# Fitting a nanobody to human cystatin-B

How can one binder suit a surface that mixes oily side chains with polar ones? This site on human cystatin-B, a cysteine protease inhibitor, spans helix, strands and loops. Covering its hydrophobic groups is favorable, but burying their polar neighbors costs hydrogen bonds to water that the binder should replace.

All structures and outcomes here are computed predictions, with no experiment behind them.

Target sequence: MMCGAPSATQPATAETQHIADQVRSQLEEKENKKFPVFKAVSFKSQVVAGTNYFIKVHVGDEDFVHLRVFQSLPHENKPLTLSNYQTNKAKHDELTYF

Starting nanobody: AVQLQASGGGFVQPGGSLRLSCAASGFRFFILWMGWFRQAPGKEREFVSAILSLVGYPYYADSVKGRFTISRDNSKNTVYLQMNSLRAEDTATYYCAANVIIGANSPEIKDYWGQGTQVTVSS

In silico complex, binder last:
Amino acid sequence: MMCGAPSATQPATAETQHIADQVRSQLEEKENKKFPVFKAVSFKSQVVAGTNYFIKVHVGDEDFVHLRVFQSLPHENKPLTLSNYQTNKAKHDELTYF
Amino acid sequence: AVQLQASGGGFVQPGGSLRLSCAASGFRFFILWMGWFRQAPGKEREFVSAILSLVGYPYYADSVKGRFTISRDNSKNTVYLQMNSLRAEDTATYYCAANVIIGANSPEIKDYWGQGTQVTVSS
Repeated sequence: MMCGAPSATQPATAETQHIADQVRSQLEEKENKKFPVFKAVSFKSQVVAGTNYFIKVHVGDEDFVHLRVFQSLPHENKPLTLSNYQTNKAKHDELTYF
Repeated sequence: AVQLQASGGGFVQPGGSLRLSCAASGFRFFILWMGWFRQAPGKEREFVSAILSLVGYPYYADSVKGRFTISRDNSKNTVYLQMNSLRAEDTATYYCAANVIIGANSPEIKDYWGQGTQVTVSS
């Protein structure tokens, strides 16, 4: 495994939201439910022969999910992939490496 | 659609330097990465360098690592390629490329390419 140290957690930006949106349907398929609320709130990253983004997403009420989204190397030109996730997270649960 | 405008090419002696720039413009797009590819006559286009938009991490081809530096100005959707210690084998047309998310309701990831700018390294 190529390991870069994860970045510190940063507030989400519009770009973070667009990245999350690219894997929304992958999460919905895996959970067999829809997420009409899907707002990225924070993220961090780790470079691993490509880049992992760890994104906290508000999915309604006091419910959050953490996503791991993989972005391949630029010259590989592959779609963003939801490689792992955690559900039933709280607002102040820290993003971790998972 | 997205348009890429590249500039900064030219003629330079071996060991010299050039700085390329590329600005992206358009409607309803968000950049995942911007970068540079090059193509010499009779050769396939090859990757040179790219920088991730969200986190600013740069990638380089082995052939340019240590000599070229990519940087960005996110406020202007612009990337720069500082090319130092240029060699004859760096002679090529340099193309700016962007990998972007485009569209609002059915967003998709697409690559866009500029028209290219010539870099010639010759004594």

Numbering is sequential along each chain and follows no antibody scheme. Each design mutates the running best, initially the starting nanobody, in its binding loops, CDR1 to CDR3.

## Leu54Trp and Asn99Thr

What is the expected affinity change with Leu54Trp and Asn99Thr?

Result: A large decrease. In CDR2, Leu54 nestles among target Glu15, Ile19, Phe43 and Tyr53, while Asn99 in CDR3 hydrogen-bonds to target Asn77. The mutant has no reliable pose. Tryptophan may be too bulky, or threonine too short to keep the bond.

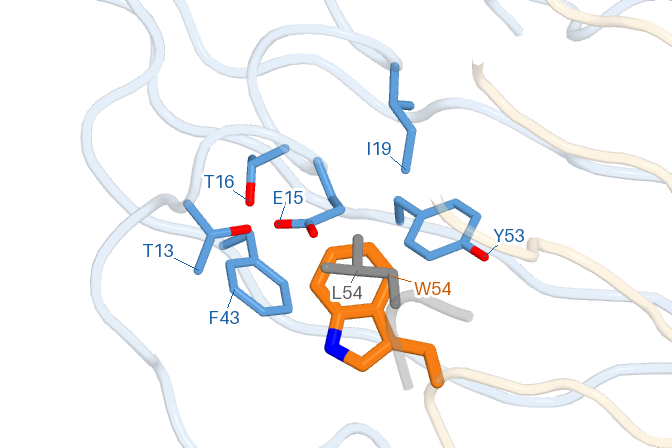
Leu54Trp near target Glu15, Ile19, Phe43 and Tyr53, with the old side chain gray, the new one orange and target residues blue. Dashes in these pictures mark polar contacts in a single prediction; the text counts only contacts that most of the models share.

## Phe30Gln and Leu52Tyr

After Phe30Gln and Leu52Tyr, is the nanobody predicted to bind more or less avidly?

Result: Far less avidly. Phe30 in CDR1 rests against target His18, and Leu52 in CDR2 against target Thr51. Glutamine gives up an aromatic face and tyrosine needs more room, so either could explain why no convincing complex emerges.

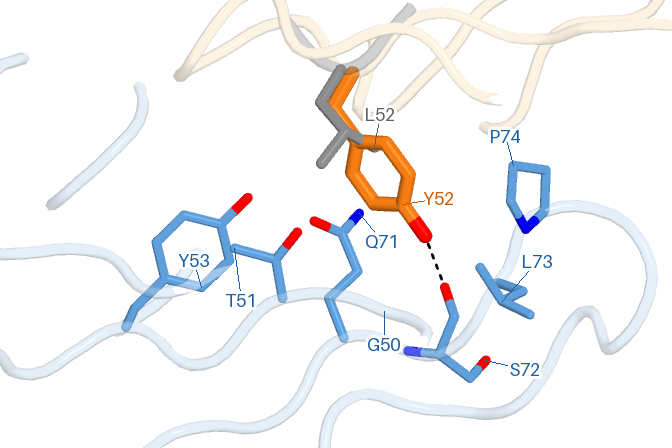
Leu52Tyr beside target Thr51, Tyr53 and Pro74.

## Phe30Ser and Tyr59Leu

With Phe30Ser and Tyr59Leu, would the modelled complex be more or less stable?

Result: Much less stable. Tyr59 in CDR2 hydrogen-bonds to the target's Thr51 and Gly50 backbone and lies against its Leu73 and Pro74. Leucine has no hydroxyl, and serine offers target His18 little surface. Both losses are plausible causes, though the mutant's placement is uncertain.

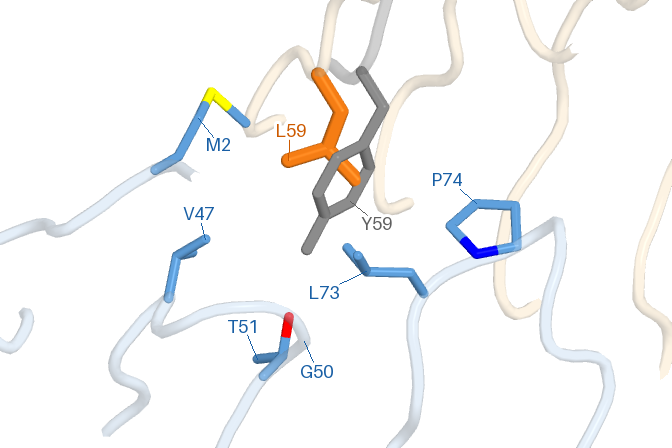
Tyr59Leu near target Gly50, Thr51, Leu73 and Pro74.

## Trp33Ile and Val55Tyr

What affinity change is expected from Trp33Ile and Val55Tyr?

Result: A large decrease. Trp33 in CDR1 covers target Pro74, and Val55 in CDR2 meets target Tyr53. Aromatic rings pair well with proline, so isoleucine may be a poor substitute, while tyrosine may crowd the target's strands. The new contacts cannot be trusted.

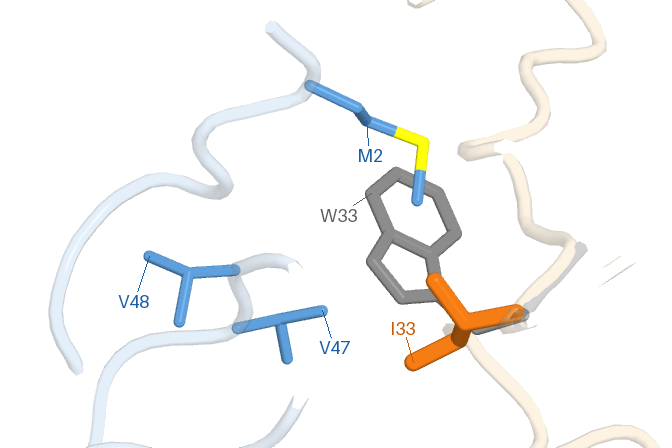
Trp33Ile, with the old binder overlaid on the new pose, near target Met2, Val47 and Val48.

## Leu54His and Tyr59Phe

After Leu54His and Tyr59Phe, is predicted binding more or less avid?

Result: Far less avid, with no dependable pose. Histidine brings polarity to leucine's place beside target Ile19 and Phe43. Phenylalanine keeps the ring at position 59 but cannot hydrogen-bond to target Gly50 or Thr51. Either mutation could be responsible.

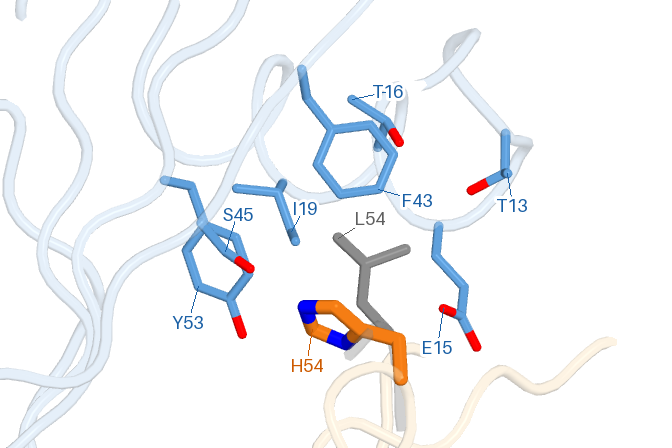
Leu54His near target Glu15, Ile19, Phe43 and Tyr53.

## Phe30Tyr and Pro107Gly

If Phe30Tyr and Pro107Gly go in, is the modelled complex more or less stable?

Result: About equally stable. Tyr30 keeps the contact with target His18 and adds Glu15. In CDR3, Pro107 only grazes target Gln22, whereas the glycine backbone hydrogen-bonds to it, and binder Asn105 and Ser106 reach target Asp21. These additions bring no clear benefit, so the starting nanobody remains the running best.

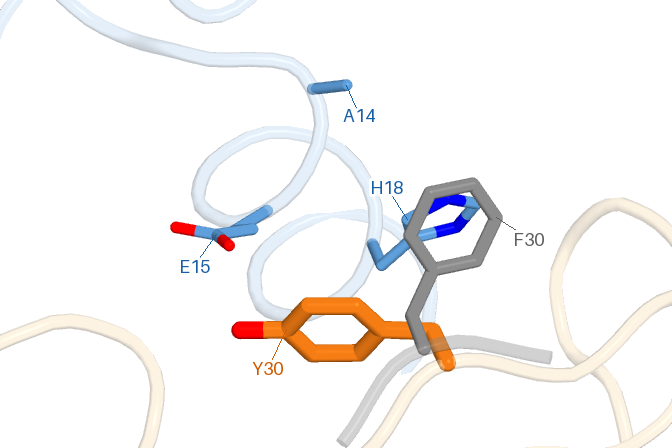
Phe30Tyr beside target Ala14, Glu15 and His18.

## Phe30Tyr and Asp111Thr

What is the expected affinity change with Phe30Tyr and Asp111Thr?

Result: An increase. Tyr30 still lies against target His18 and now hydrogen-bonds to it as well. In CDR3, Thr111 preserves aspartate's hydrogen bond to target Asn77 without the charge, which may make burial cheaper. Neither mutation is tested alone, and both pass into the running best.

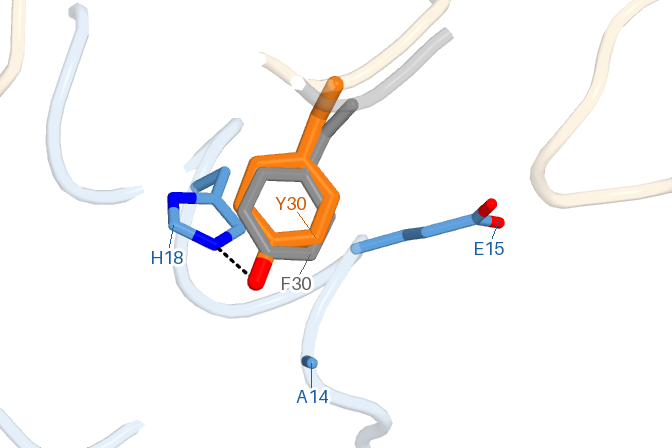
Phe30Tyr with target Ala14, Glu15 and His18.

## Leu54Tyr and Tyr59Leu

After Leu54Tyr and Tyr59Leu, is the nanobody predicted to bind more or less avidly?

Result: Far less avidly, and it finds no credible position. Leu54 fits between the target's helix and strands, its backbone bonded to target Glu15, and tyrosine may overfill that space. Leucine at 59 again removes the hydroxyl available to target Gly50 and Thr51.

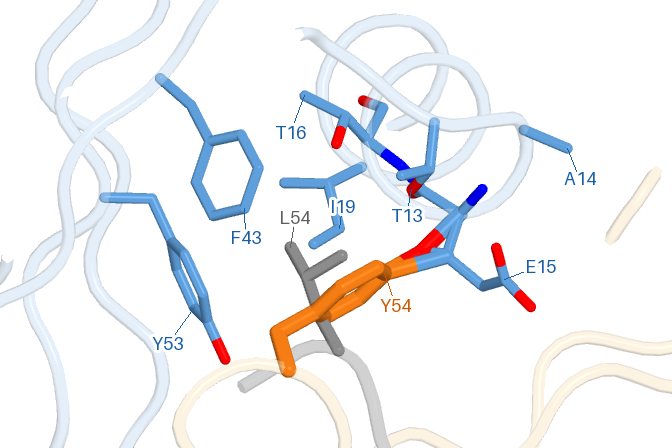
Leu54Tyr near target Glu15, Ile19, Phe43 and Tyr53.

## Pro107Gly and Ile109Val

With Pro107Gly and Ile109Val, would the modelled complex be more or less stable?

Result: Slightly more stable. Where proline brushes target Gln22, the Gly107 backbone hydrogen-bonds with target Gln22 and Leu80. Glycine's flexibility and backbone NH may let CDR3 settle closer. Val109 gives up isoleucine's contact with target Leu80 and only skims Asn77 and Lys78, but binder Ile101 now reaches that leucine. Both mutations join the running best.

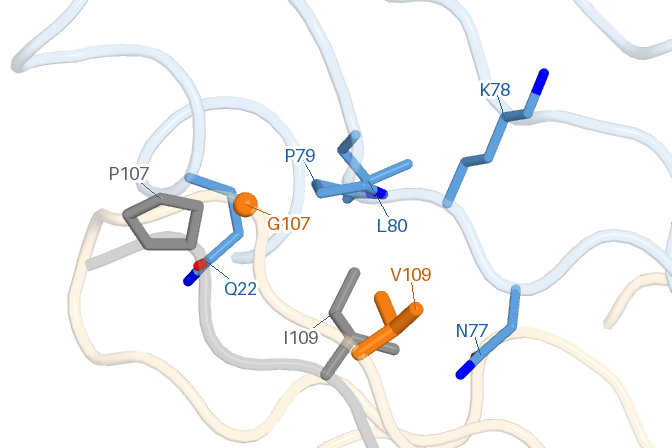
Pro107Gly and Ile109Val near target Gln22, Asn77, Lys78 and Leu80.

## Val55Trp and Gly107Phe

What affinity change is expected from Val55Trp and Gly107Phe?

Result: A large decrease. In the running best, Val55 touches target Phe43, where tryptophan may not fit. Phenylalanine could also disrupt Gly107's backbone bonds to target Gln22 and Leu80. Without a trustworthy pose, both explanations remain inferences.

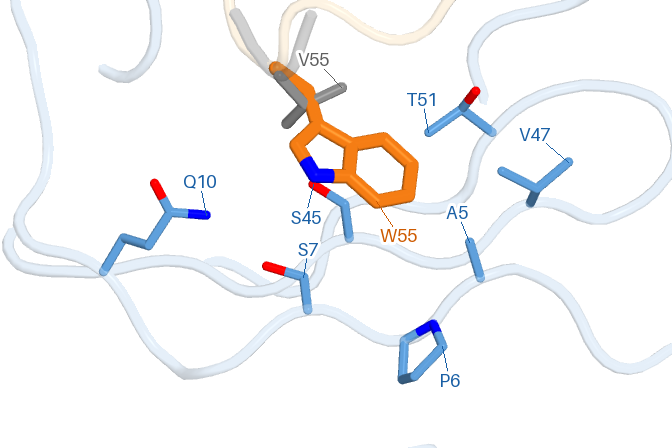
Val55Trp near target Pro6, Ser45, Val47 and Thr51.

## Ala104Lys and Ser106Thr

After Ala104Lys and Ser106Thr, is predicted binding more or less avid?

Result: Apparently neither. Thr106 keeps serine's backbone hydrogen bond to target Gln22. Elsewhere in CDR3, positions 103 and 104 lose theirs while Asn105 gains one, so the loop seems merely to trade contacts. The running best stands.

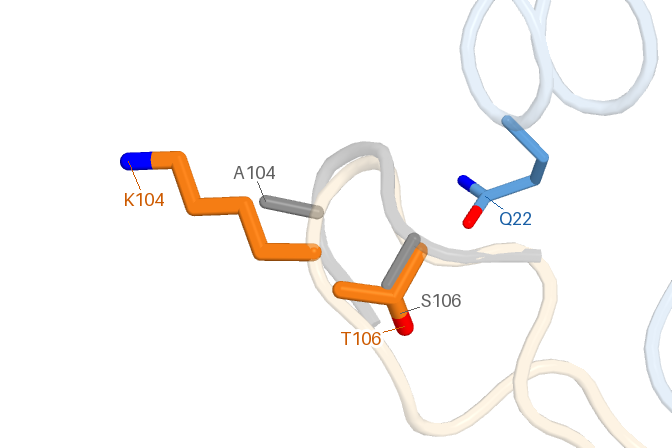
Ser106Thr and Ala104Lys beside target Gln22.

## Ala104Gln and Gly107Phe

If Ala104Gln and Gly107Phe go in, is the modelled complex more or less stable?

Result: Less stable. Both positions lose their backbone bonds to target Gln22, and 107 also loses its bond to target Leu80. Phe107 leans on target Pro79, while Gln104 hardly reaches the helix. The new packing apparently fails to repay the lost hydrogen bonds.

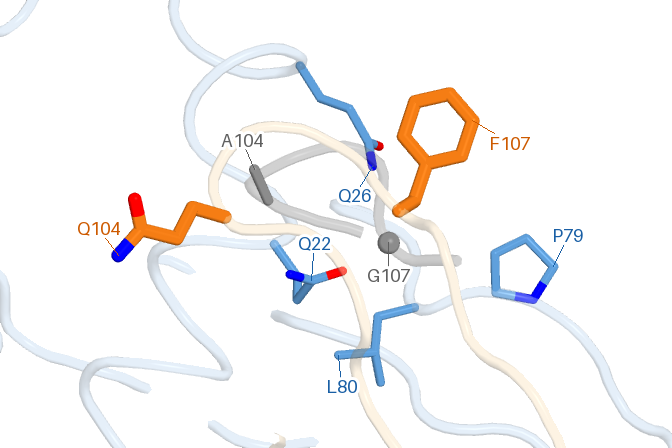
Gly107Phe and Ala104Gln near target Gln22, Pro79 and Leu80.

## Ala104Arg and Ser106Thr

What is the expected affinity change with Ala104Arg and Ser106Thr?

Result: None to speak of. Thr106 retains its backbone bond to target Gln22, and binder Asn105 gains one as positions 103 and 104 let go. Like lysine, arginine finds no salt bridge, suggesting that positive charge has little to offer here. Neither mutation is kept.

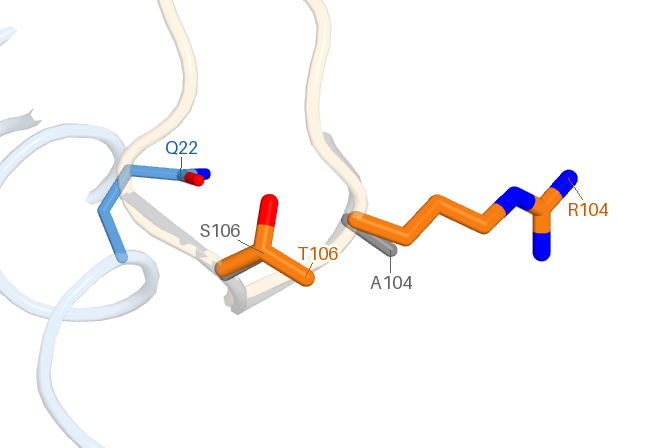
Ser106Thr and Ala104Arg beside target Gln22.

## Trp33Ile and Tyr57Phe

After Trp33Ile and Tyr57Phe, is the nanobody predicted to bind more or less avidly?

Result: Far less avidly, with no secure placement. Tyr57 in CDR2 rests on target Val47, which phenylalanine could probably do too. Suspicion falls more on removing tryptophan from target Pro74, since both designs containing Trp33Ile fare badly, although neither isolates it.

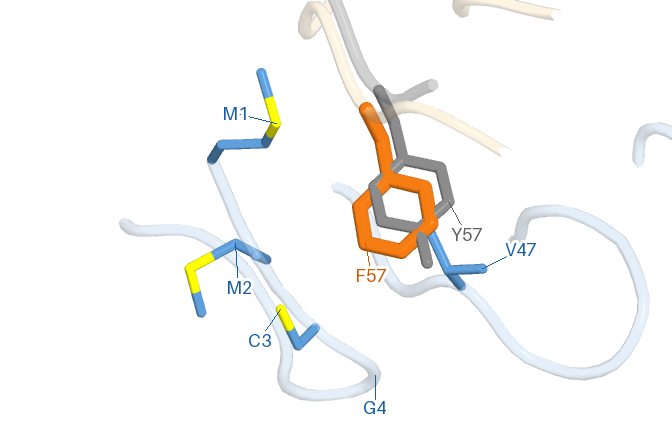
Tyr57Phe near target Met2, Cys3 and Val47.

## Gly103His and Thr111Leu

With Gly103His and Thr111Leu, would the modelled complex be more or less stable?

Result: Less stable. His103 loses glycine's backbone bond to target Gln22. Leu111 presses against target Asn77, which threonine only grazes in the running best, but its side chain cannot hydrogen-bond to that amide. Binder Leu32 and Phe47 also lose contact with target Ile19 and Pro74, respectively, suggesting a wider shift.

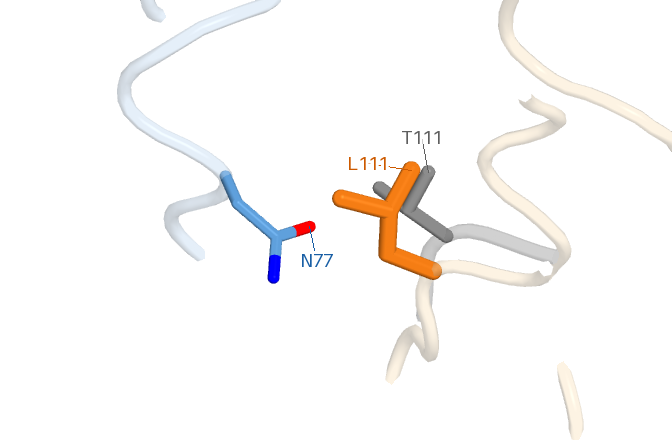
Thr111Leu beside target Asn77.

## Gly103Asp and Gly107Val

What affinity change is expected from Gly103Asp and Gly107Val?

Result: A decrease. Asp103 keeps the backbone bond to target Gln22, but Val107 loses glycine's bonds to target Gln22 and Leu80, making only glancing contact with the helix. Branched valine may resist a backbone shape that glycine adopts easily, though aspartate's charge could also contribute.

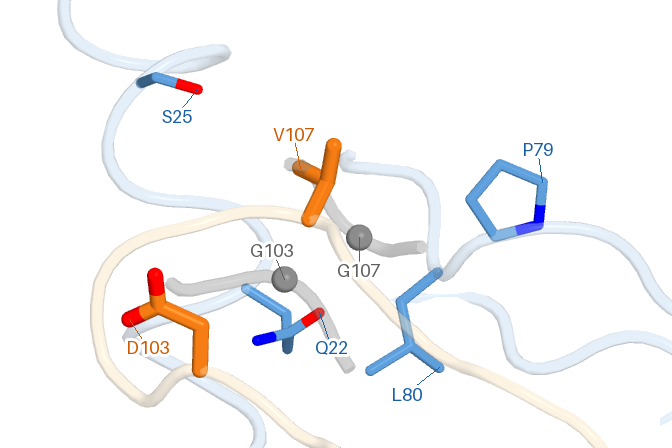
Gly107Val and Gly103Asp near target Gln22, Ser25 and Leu80.

## Val55Ile and Ser106Thr

After Val55Ile and Ser106Thr, is predicted binding more or less avid?

Result: Slightly more avid, it seems. Ile55 lies against target Ser45, whereas valine meets Phe43. Thr106 keeps its backbone bond to target Gln22, and binder Ala104 loses its own. Both side chains grow only modestly, and the contacts do not explain the gain. This design becomes the running best.

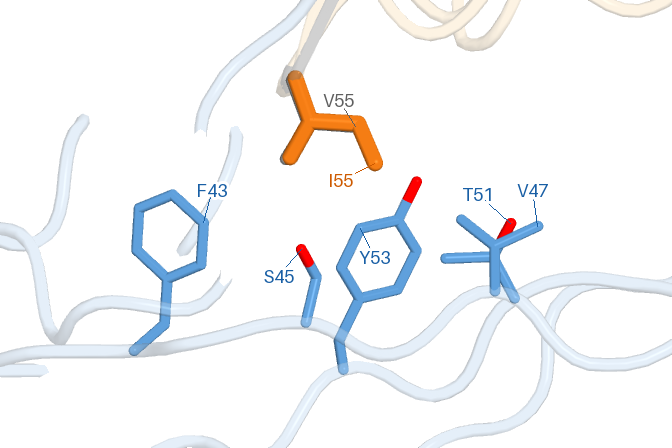
Val55Ile near target Phe43, Ser45 and Tyr53.

## Ala104Lys and Asn105Gly

If Ala104Lys and Asn105Gly go in, is the modelled complex more or less stable?

Result: About equally stable. Lys104, like alanine, scarcely meets target Gln22. Gly105 gives up packing against target Asp21 but keeps the backbone bonds to Gln22 and Ser25. Target Glu15 gains a salt bridge with binder Lys76 and loses its bond to binder Leu54, perhaps an even exchange. The running best is unchanged.

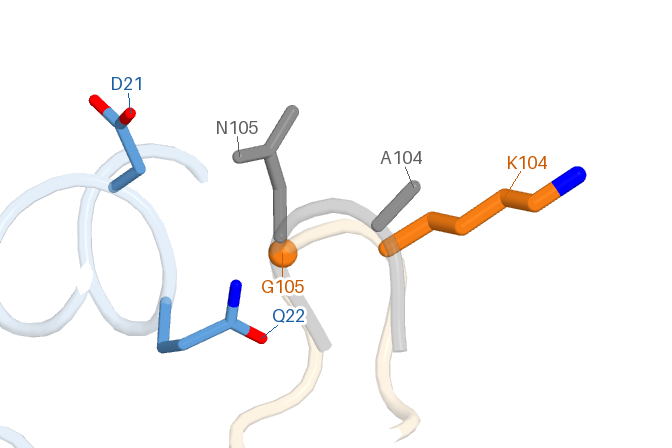
Asn105Gly and Ala104Lys beside target Asp21 and Gln22.

## What cystatin-B wants from a binder

The overall best carries Phe30Tyr, Val55Ile, Ser106Thr, Pro107Gly, Ile109Val and Asp111Thr. Its predicted binding is far better than the starting nanobody's, although confidence in the interface is only moderate.

Final sequence: AVQLQASGGGFVQPGGSLRLSCAASGFRFYILWMGWFRQAPGKEREFVSAILSLIGYPYYADSVKGRFTISRDNSKNTVYLQMNSLRAEDTATYYCAANVIIGANTGEVKTYWGQGTQVTVSS

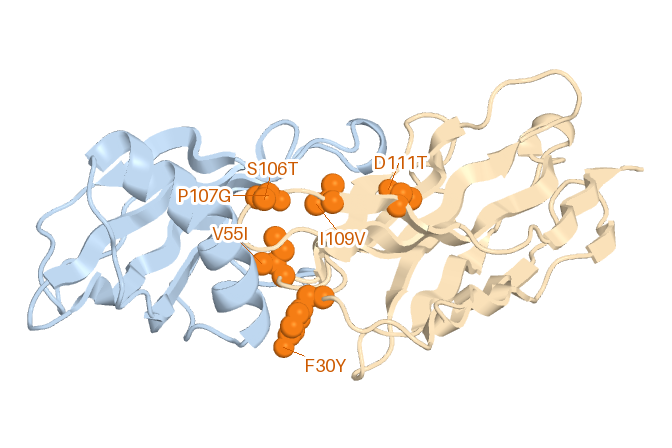
The whole final complex, with the target pale blue, the binder pale orange and side chains that differ from the start as orange spheres.

Because mutations come in pairs, lessons about single positions are inferences. Along the target's strands and around its Pro74, the predictions favor keeping the binder's original core: Leu54 against target Phe43 and Tyr53, Trp33 over Pro74, and Tyr59 with its hydroxyl for Gly50 and Thr51. Binder position 55 suits a modest aliphatic side chain.

Along the helix, they favor an aromatic ring at binder position 30, with tyrosine able to hydrogen-bond to target His18. They also favor a CDR3 that offers its backbone to target Gln22, Ser25 and Leu80, with glycine at binder position 107. Small polar side chains at 99 and 111 suit target Asn77.

Binder positions 104 to 106 appear tolerant, though positive charge at 104 brings no evident gain. The predictions disfavor designs that put rings at 52, 54 or 55, remove them from 30, 33 or 59, or replace Gly107 with a bulky or branched hydrophobic residue.